# Reshaping an antibody interface against a Deinococcus protein

The target is a carboxymuconolactone decarboxylase family protein from Deinococcus, or possibly one domain of it.

Target sequence: MWESGGIRLTDRERHTIPLGMLAALGREKELGGHVRATANRGVSERDLSDVLQWVAIYAGVPAALGAFNTARRVYTEKPEG

The binder is an antibody Fv, numbered sequentially along each chain. Its residues are labelled heavy or light.

Starting sequences: VH: QVQLQQSGPELVRPGVSVKISCKGSGYSSTRDQIHWVKQSHAKSLEWIGVFVPHLDAENYNQKFKGRATMTVDKSSSTAYMELARLTSEDSAIYYCARAELREPFLFGMDYWGQGTSVTVSS VL: DIVLTQSPASLAVSLGQRATISCRASESLEYDGLNYLNWFQQKPGQPPKLLISANNKLQSGVPARFIGSGSGTDFSLNIHPVEEDDTAMYFCQQGMKPPYTFGGGTKLEIK

Co-folded model of the target and the binder:
Amino acid sequence: MWESGGIRLTDRERHTIPLGMLAALGREKELGGHVRATANRGVSERDLSDVLQWVAIYAGVPAALGAFNTARRVYTEKPEG
Amino acid sequence: QVQLQQSGPELVRPGVSVKISCKGSGYSSTRDQIHWVKQSHAKSLEWIGVFVPHLDAENYNQKFKGRATMTVDKSSSTAYMELARLTSEDSAIYYCARAELREPFLFGMDYWGQGTSVTVSS
Amino acid sequence: DIVLTQSPASLAVSLGQRATISCRASESLEYDGLNYLNWFQQKPGQPPKLLISANNKLQSGVPARFIGSGSGTDFSLNIHPVEEDDTAMYFCQQGMKPPYTFGGGTKLEIK
Repeated sequence: MWESGGIRLTDRERHTIPLGMLAALGREKELGGHVRATANRGVSERDLSDVLQWVAIYAGVPAALGAFNTARRVYTEKPEG
Repeated sequence: QVQLQQSGPELVRPGVSVKISCKGSGYSSTRDQIHWVKQSHAKSLEWIGVFVPHLDAENYNQKFKGRATMTVDKSSSTAYMELARLTSEDSAIYYCARAELREPFLFGMDYWGQGTSVTVSS
Repeated sequence: DIVLTQSPASLAVSLGQRATISCRASESLEYDGLNYLNWFQQKPGQPPKLLISANNKLQSGVPARFIGSGSGTDFSLNIHPVEEDDTAMYFCQQGMKPPYTFGGGTKLEIK
């Protein structure tokens, strides 16, 4: 059970789950915000890539590719002045 | 140029299982997907499912869920699809196909095995 | 499931003429300006061969006389000029969402 010795979600899992859900729902503006927010919280670009592969096989290729493009834009604009 | 190499033809009785192999290279890439496709006698194509070796992730067409099982042995670069409880309607050619998920344009099954004929006879 | 309806089921086209194969989807295949429809060619005894991905992305080694067009729910594959080697089955296939379905196929013969 969750409290009696079960494994709690790690910080990485707590951040990757919303990323996958937003990608699958096609909510790319919100996804971009979450990618920005998780960049320094133990979610790597590789972790995001893995999440989006899951999105591709369950939600569809367009959802995954749209999310990849959104994430790439966020990472390339990363240094905010 | 190089195609995926599938196991040979199968002649089986109803009710048994068949396990088809698909040997290739590059199953260790993080973007590789292995798809399985059935082509029946009427030439129609049906998608069975996809396996992502990097993640041990899978999704099945609901029509085959519970009967089809996809796996990959990365050390031998061999994918497998096992289909259980065969009936005559399962007599078909079964293909494995590699796809790669890449932005901005890719999805496509661009490398195919030669096909494995399965004949289910009483 | 997204249903793809191809027409005609078969056609015969004279050498050098235009062949047009239609594929209609039960829901839009368009996402963010791209159309997730693929075209395959299958010759007897061979596996399917990917000709065109995303409606208009010609695969390496595929002649430019194969042209995909359309958007949303209505797509076509045009082959012009038709050559003798084009005798085959042609399938559309959607990459929009699983299950990744195929059209029923169109048989092209060169007369």

The target site is mostly helical. Trp54, Ile57, Tyr58, Val61, Pro62, Leu65 and Phe68 form a hydrophobic surface, accompanied by polar Glu28, Asp50 and Gln53.

Every structure here, and every gain, loss or tie, is a computational estimate rather than a measurement. Each variant is built from and compared with the reference, the best design so far.

## Variant 1

Heavy p.His54Asn replaces a hydrogen-bond partner of target Asp50. Heavy p.Asn59Phe replaces an amide that bonds to the target Ile57 backbone and rests against Ile57 and Tyr58.

The pair is predicted to weaken binding. No reliable pose emerges, but phenylalanine's inability to hydrogen-bond may contribute.

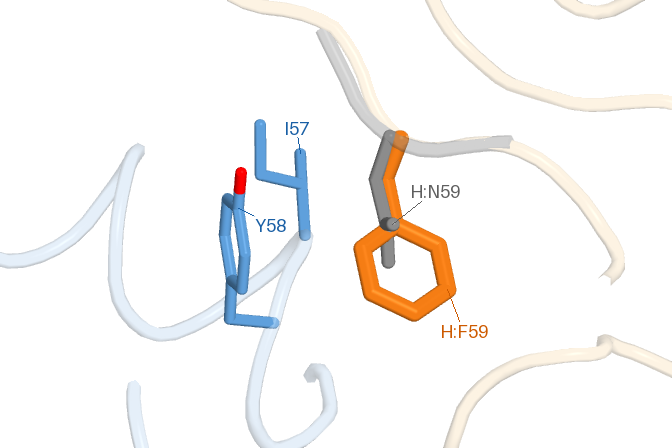
Heavy p.Asn59Phe, with the old side chain gray, the new one orange, and target Ile57 and Tyr58 blue. Each close-up shows one of several predicted models, with close polar atoms joined by dashes; the description keeps to bonds found in a majority of the models.

## Variant 2

Heavy p.Val50Tyr and p.Val52Tyr enlarge two valines lying against target Ile57. Heavy p.Thr30Trp alters a residue whose backbone bonds to target Gln53, and light p.Gly95Met one that grazes target Val61 and Pro62.

This variant comes out behind in the prediction. Its placement is uncertain, though the added bulk plausibly crowds the interface.

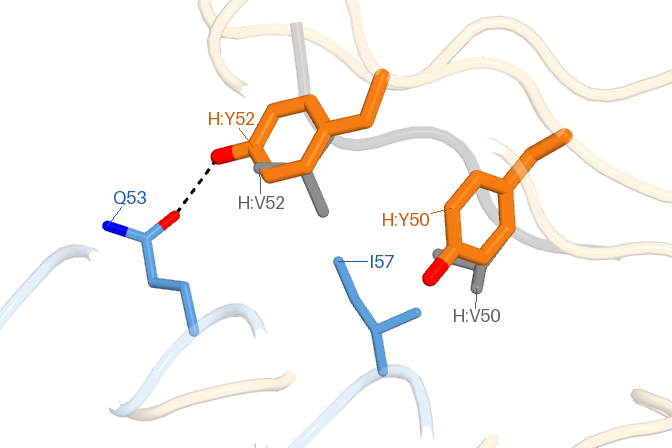
Heavy p.Val52Tyr and p.Val50Tyr beside target Gln53 and Ile57.

## Variant 3

Heavy p.Gln33Val removes a hydrogen-bond partner of target Gln53, while heavy p.Leu55Phe puts a ring where leucine meets target Asp50 and Trp54.

Together they are predicted to weaken binding. Without a dependable structure, the missing amide and larger ring are only possible causes.

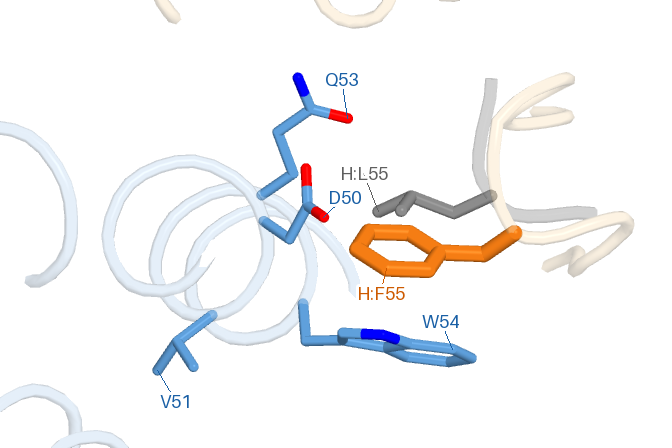
Heavy p.Leu55Phe near target Asp50, Gln53 and Trp54.

## Variant 4

Heavy p.Leu55Ile moves the branch point of the side chain against target Asp50 and Trp54. Light p.Met96Leu changes a contact with target Pro62.

The variant comes out ahead in the prediction and becomes the reference. Heavy Ile55 keeps both partners and adds target Gln53, and light Leu96 still meets target Pro62. A closer fit may outweigh light Tyr100 losing its bond to target Ala56 and its packing against Val61, but neither mutation can be credited alone.

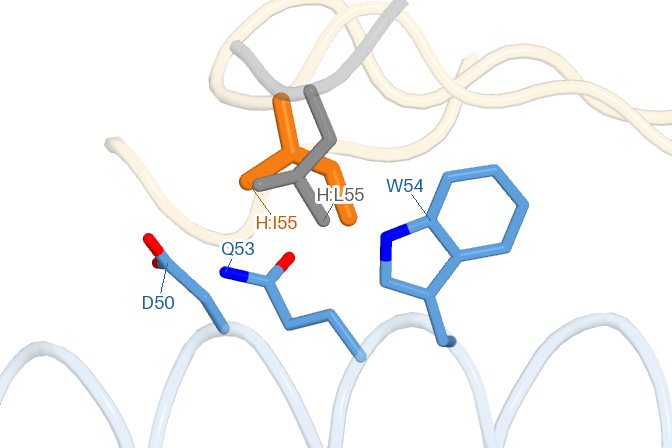
Heavy p.Leu55Ile with target Asp50, Gln53 and Trp54.

## Variant 5

Heavy p.Ile55Ser shrinks the residue against target Asp50, Gln53 and Trp54, and heavy p.Phe107Trp enlarges the ring on target Val61.

Binding is predicted to weaken. Heavy Ser55 bonds to target Gln53 but leaves Trp54, while heavy Trp107 stays on target Val61. Heavy His54 and light Leu96 also lose their holds on target Asp50 and Pro62, so the new bond probably repays too little.

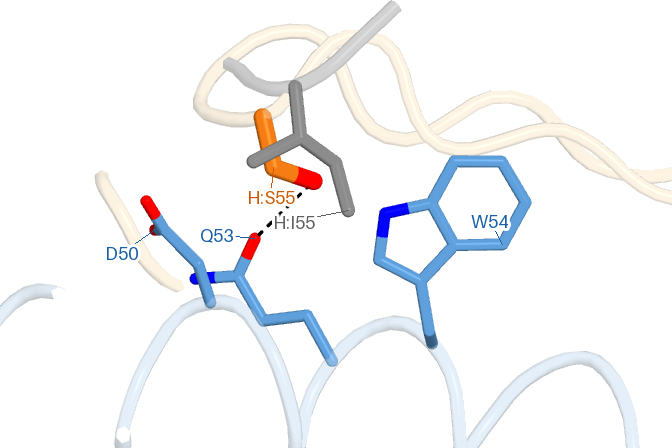
Heavy p.Ile55Ser with target Asp50, Gln53 and Trp54.

## Variant 6

Heavy p.His54Asn and p.Asn59Val replace the residues that hydrogen-bond to target Asp50 and the Ile57 backbone, respectively.

This pair falls far behind in the prediction, with no trustworthy pose. Valine's side chain cannot supply the amide's hydrogen bond, which may be part of the cost.

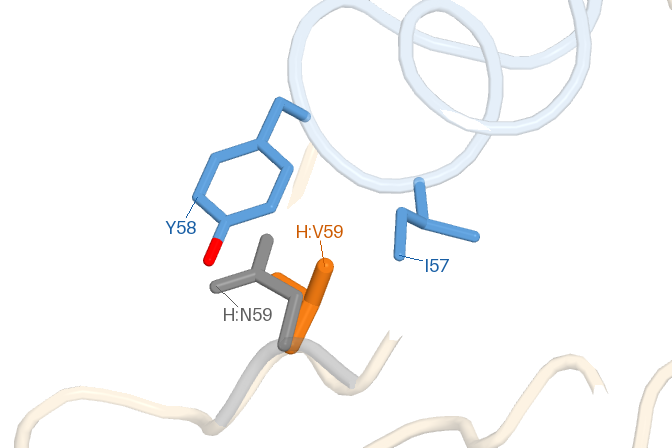
Heavy p.Asn59Val, laid onto the reference pose, near target Ile57 and Tyr58.

## Variant 7

Heavy p.Leu101Thr shortens a side chain touching target Gln53, Ala56, Val61, Leu65 and Phe68, and heavy p.Thr30Ser alters a backbone partner of target Gln53. Light p.Tyr36Lys and p.Pro98Ala replace contacts with target Pro62 and Tyr58, respectively.

Predicted binding is about unchanged, so the reference stays. The antibody shifts, heavy Thr101 retains only target Gln53, and the other new residues make little contact. Heavy Arg31 gains a salt bridge to target Asp50 that may offset the losses, despite nearing positive target Arg46.

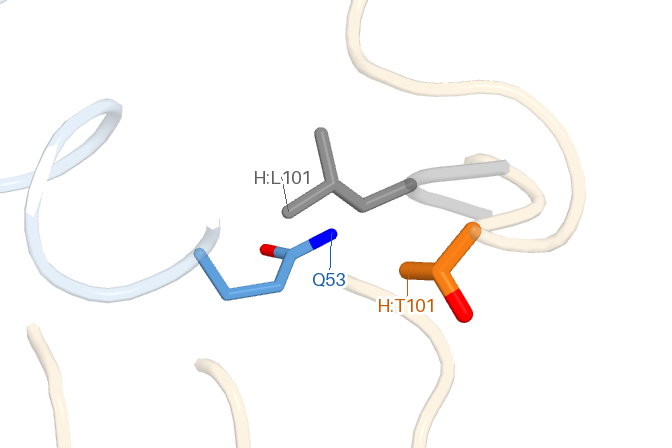
Heavy p.Leu101Thr near target Gln53, with the old binder laid onto the new pose.

## Variant 8

Heavy p.Ile55Gln and p.Asn59Ser change residues that together cover target Asp50, Gln53, Trp54, Ile57 and Tyr58. Light p.Pro98Tyr replaces a contact with target Tyr58, and light p.Tyr100Arg a ring that skims target Ala56, Gly60 and Val61.

The set is predicted to weaken binding greatly. The model cannot place it reliably, so disrupted packing around the target's aromatic residues is only a guess.

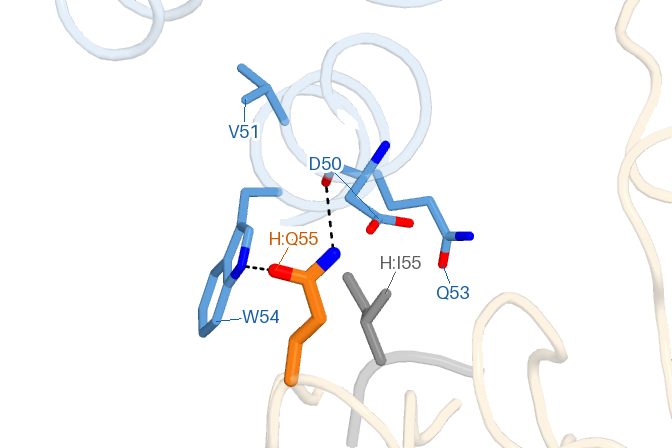
Heavy p.Ile55Gln beside target Asp50, Gln53 and Trp54.

## Variant 9

Heavy p.Val52Pro changes a contact with target Ile57, and heavy p.His54Phe replaces the histidine bonded to target Asp50.

The result is far behind in the prediction, and its pose is unresolved. Proline may distort heavy CDR-H2, while phenylalanine is a poor partner for a carboxylate.

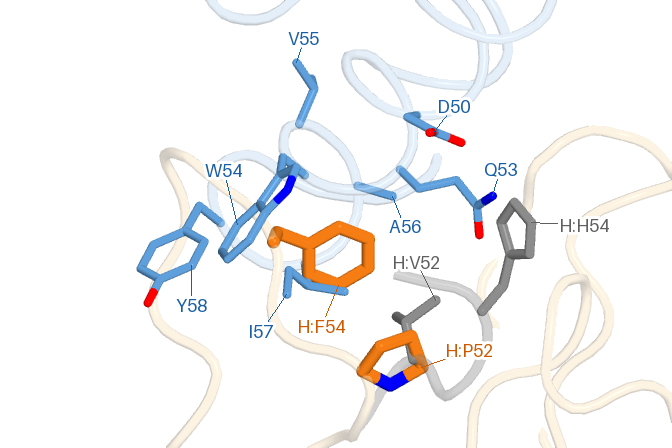
Heavy p.His54Phe and p.Val52Pro, laid onto the reference pose, near target Asp50, Trp54 and Ile57.

## Variant 10

Light p.Asp32Gln neutralizes a negative charge close to target Glu28. Light p.Tyr100Glu replaces the ring skimming target Ala56, Gly60 and Val61.

These mutations are predicted to strengthen binding, and both enter the reference. Light Gln32 hydrogen-bonds to target Glu28, whereas light Glu100 has no lasting contact. Trading repulsion for a hydrogen bond is the likeliest explanation, although the mutations are not tested separately.

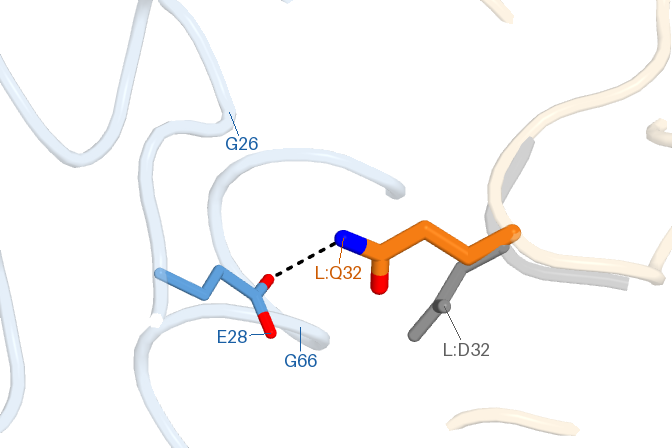
Light p.Asp32Gln with target Gly26, Glu28 and Gly66.

## Variant 11

Heavy p.Phe107Ile and light p.Tyr36Met remove aromatic rings from target Val61 and Pro62, respectively.

The prediction puts this variant behind. Light Met36 keeps its partner, but heavy Ile107 disengages and heavy Leu106 meets target Val61 instead. Heavy His54 and Ile55 lose contacts with target Asp50 and Gln53, suggesting that the disturbance spreads.

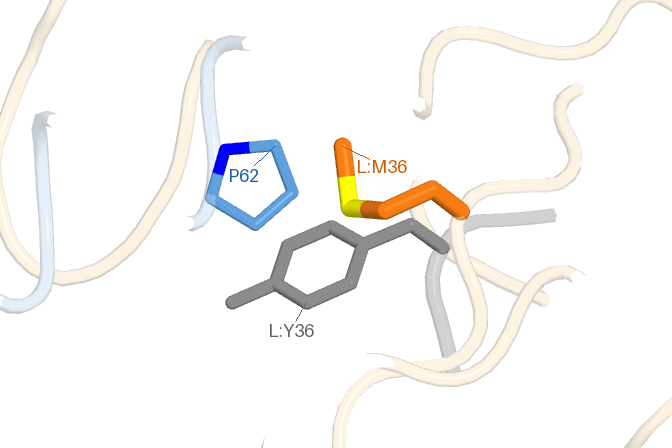
Light p.Tyr36Met beside target Pro62.

## Variant 12

Heavy p.Gln33Arg adds charge at a residue now only brushing target Ala56, Ile57 and Val61. Light p.Leu96Asp does so at one loosely touching target Ala59 through Pro62.

The combination is predicted to weaken binding. Heavy Arg33 stays marginal, light Asp96 lies against target Pro62, and heavy Leu101 loses target Gln53, Ala56 and Val61. This uncharged patch probably offers little return for stripping water from charged groups.

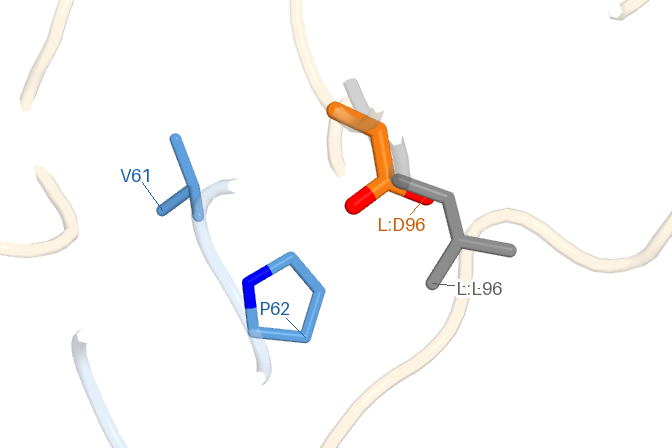
Light p.Leu96Asp with target Val61 and Pro62.

## Variant 13

Heavy p.Ile55Leu restores the original residue against target Asp50, Gln53 and Trp54. Heavy p.Glu103Leu replaces a glutamate just reaching target Leu65.

This design comes out behind in the prediction. Heavy Leu55 keeps the same partners, and heavy Leu103 settles against target Leu65 and Phe68. Heavy Leu106 replaces Phe107 on target Val61, and heavy Leu101 leaves target Ala56, so loop rearrangement may outweigh the new packing.

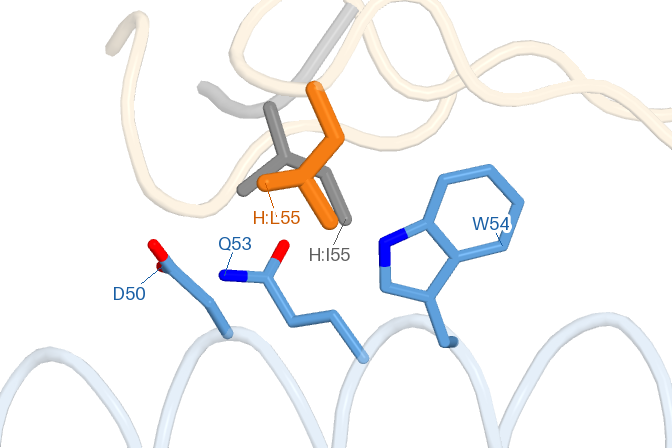
Heavy p.Ile55Leu with target Asp50, Gln53 and Trp54.

## Variant 14

Heavy p.Asn59Met replaces the amide bonded to target Ile57, and heavy p.Glu103Phe a faint contact with target Leu65. Light p.Tyr31Phe alters a ring on target Pro62 and Ala63, and light p.Gly95Met a glycine grazing target Pro62.

The prediction is about level, and the reference stays. In a shifted pose, heavy Met59 packs without the hydrogen bond, light Phe31 meets target Pro62 and Leu65, and the other new residues hardly engage. Heavy Phe105 reaches target Leu52 and Ala56, perhaps balancing losses at target Asp50 and Trp54.

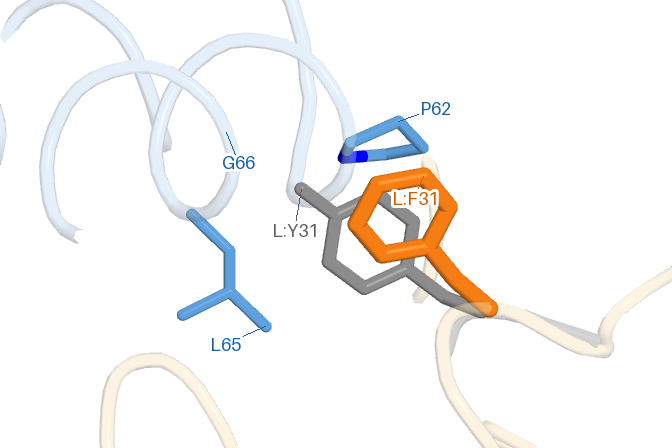
Light p.Tyr31Phe near target Pro62 and Leu65, with the old binder laid onto the new pose.

## Variant 15

Heavy p.Ile55Arg changes the contact with target Asp50, Gln53 and Trp54, and heavy p.Phe107Ile the one with target Val61. Heavy p.Gln33Leu and light p.Leu96Phe alter glancing contacts around target Val61.

Binding is predicted to weaken sharply. No credible pose shows why, though arginine may fit poorly where compact isoleucine sits.

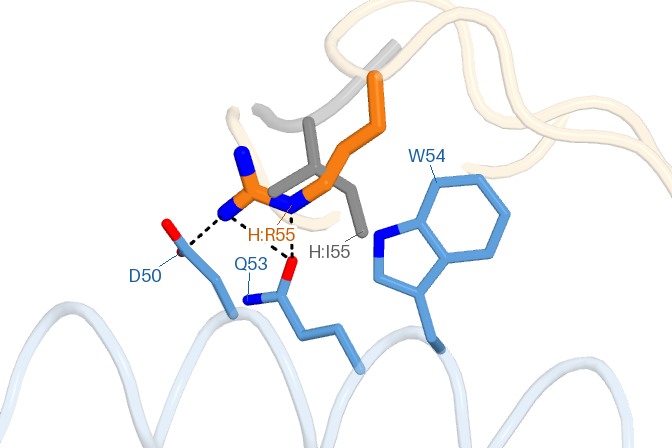
Heavy p.Ile55Arg near target Asp50, Gln53 and Trp54.

## Variant 16

Heavy p.Leu101Lys puts a charge where leucine touches target Gln53, Ala56, Val61 and Leu65. Light p.Gln32Asp reverts the partner of target Glu28, light p.Lys97Tyr replaces a residue grazing target Ala59 and Gly60, and light p.Asn55Gly changes one with no stable contact.

The variant comes out ahead in the prediction and becomes the reference. The pose shifts, with heavy Lys101 and light Gly55 making no persistent contact. Heavy Pro104 now meets target Phe68, and heavy Phe105 covers the patch the leucine vacates. Light Tyr97 lies against target Gly60 and Pro62, while light Asp32 touches target Leu65 and bonds to Asn69. The gain probably reflects this collective repacking, which also gives the aspartate a neutral partner.

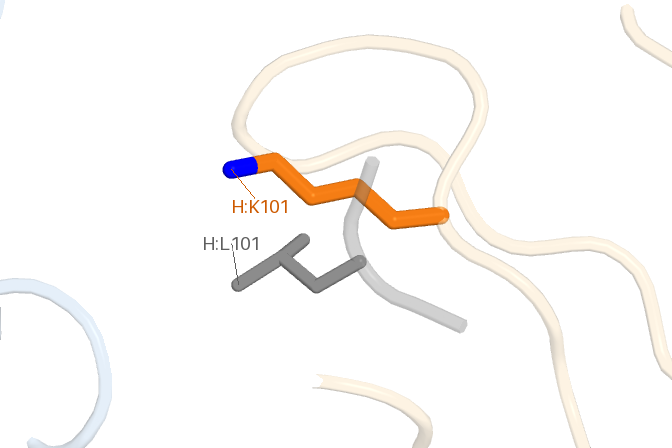
Heavy p.Leu101Lys, with the old binder laid onto the new pose and no target residue close enough to draw.

## What the target asks of a binder

Variant 16 is the overall best, far ahead of the start in the prediction. It carries heavy p.Leu55Ile and p.Leu101Lys, with light p.Asn55Gly, p.Met96Leu, p.Lys97Tyr and p.Tyr100Glu.

Final sequences: VH: QVQLQQSGPELVRPGVSVKISCKGSGYSSTRDQIHWVKQSHAKSLEWIGVFVPHIDAENYNQKFKGRATMTVDKSSSTAYMELARLTSEDSAIYYCARAEKREPFLFGMDYWGQGTSVTVSS VL: DIVLTQSPASLAVSLGQRATISCRASESLEYDGLNYLNWFQQKPGQPPKLLISAGNKLQSGVPARFIGSGSGTDFSLNIHPVEEDDTAMYFCQQGLYPPETFGGGTKLEIK

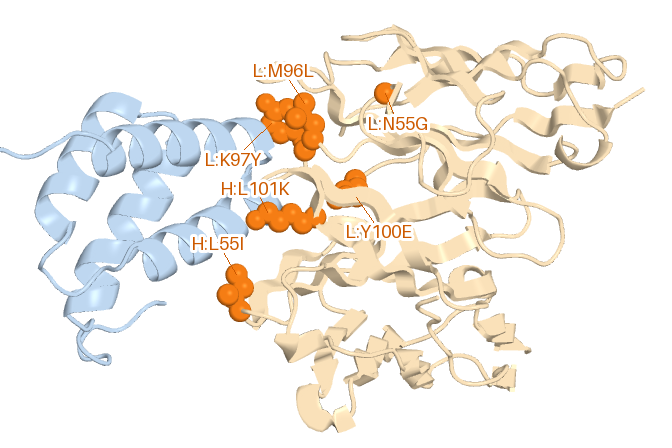
The final complex, with the target pale blue, the binder pale orange and side chains that differ from the start as orange spheres.

The predictions favor compact hydrophobic residues at heavy 50 and 52 against target Ile57, and isoleucine at heavy 55 against target Asp50 and Gln53. Heavy Asn59 adds a hydrogen bond to the target backbone, although methionine is tolerated in one combination.

In the favored pose, aromatic heavy Phe105 spans the patch that includes target Leu52, Val61, Leu65 and Phe68. Light Tyr31, Tyr36, Leu96 and Tyr97 supply rings and nonpolar bulk around target Val61 and Pro62. Light 32 suits a polar group matched to the pose: glutamine beside target Glu28, or aspartate beside target Asn69.

The predictions disfavor combinations that put tyrosines at heavy 50 and 52 or proline at heavy 52, or that replace heavy Gln33, His54, Ile55 or Phe107. Because mutations always arrive together, these preferences are firmer for the combinations than for any single residue.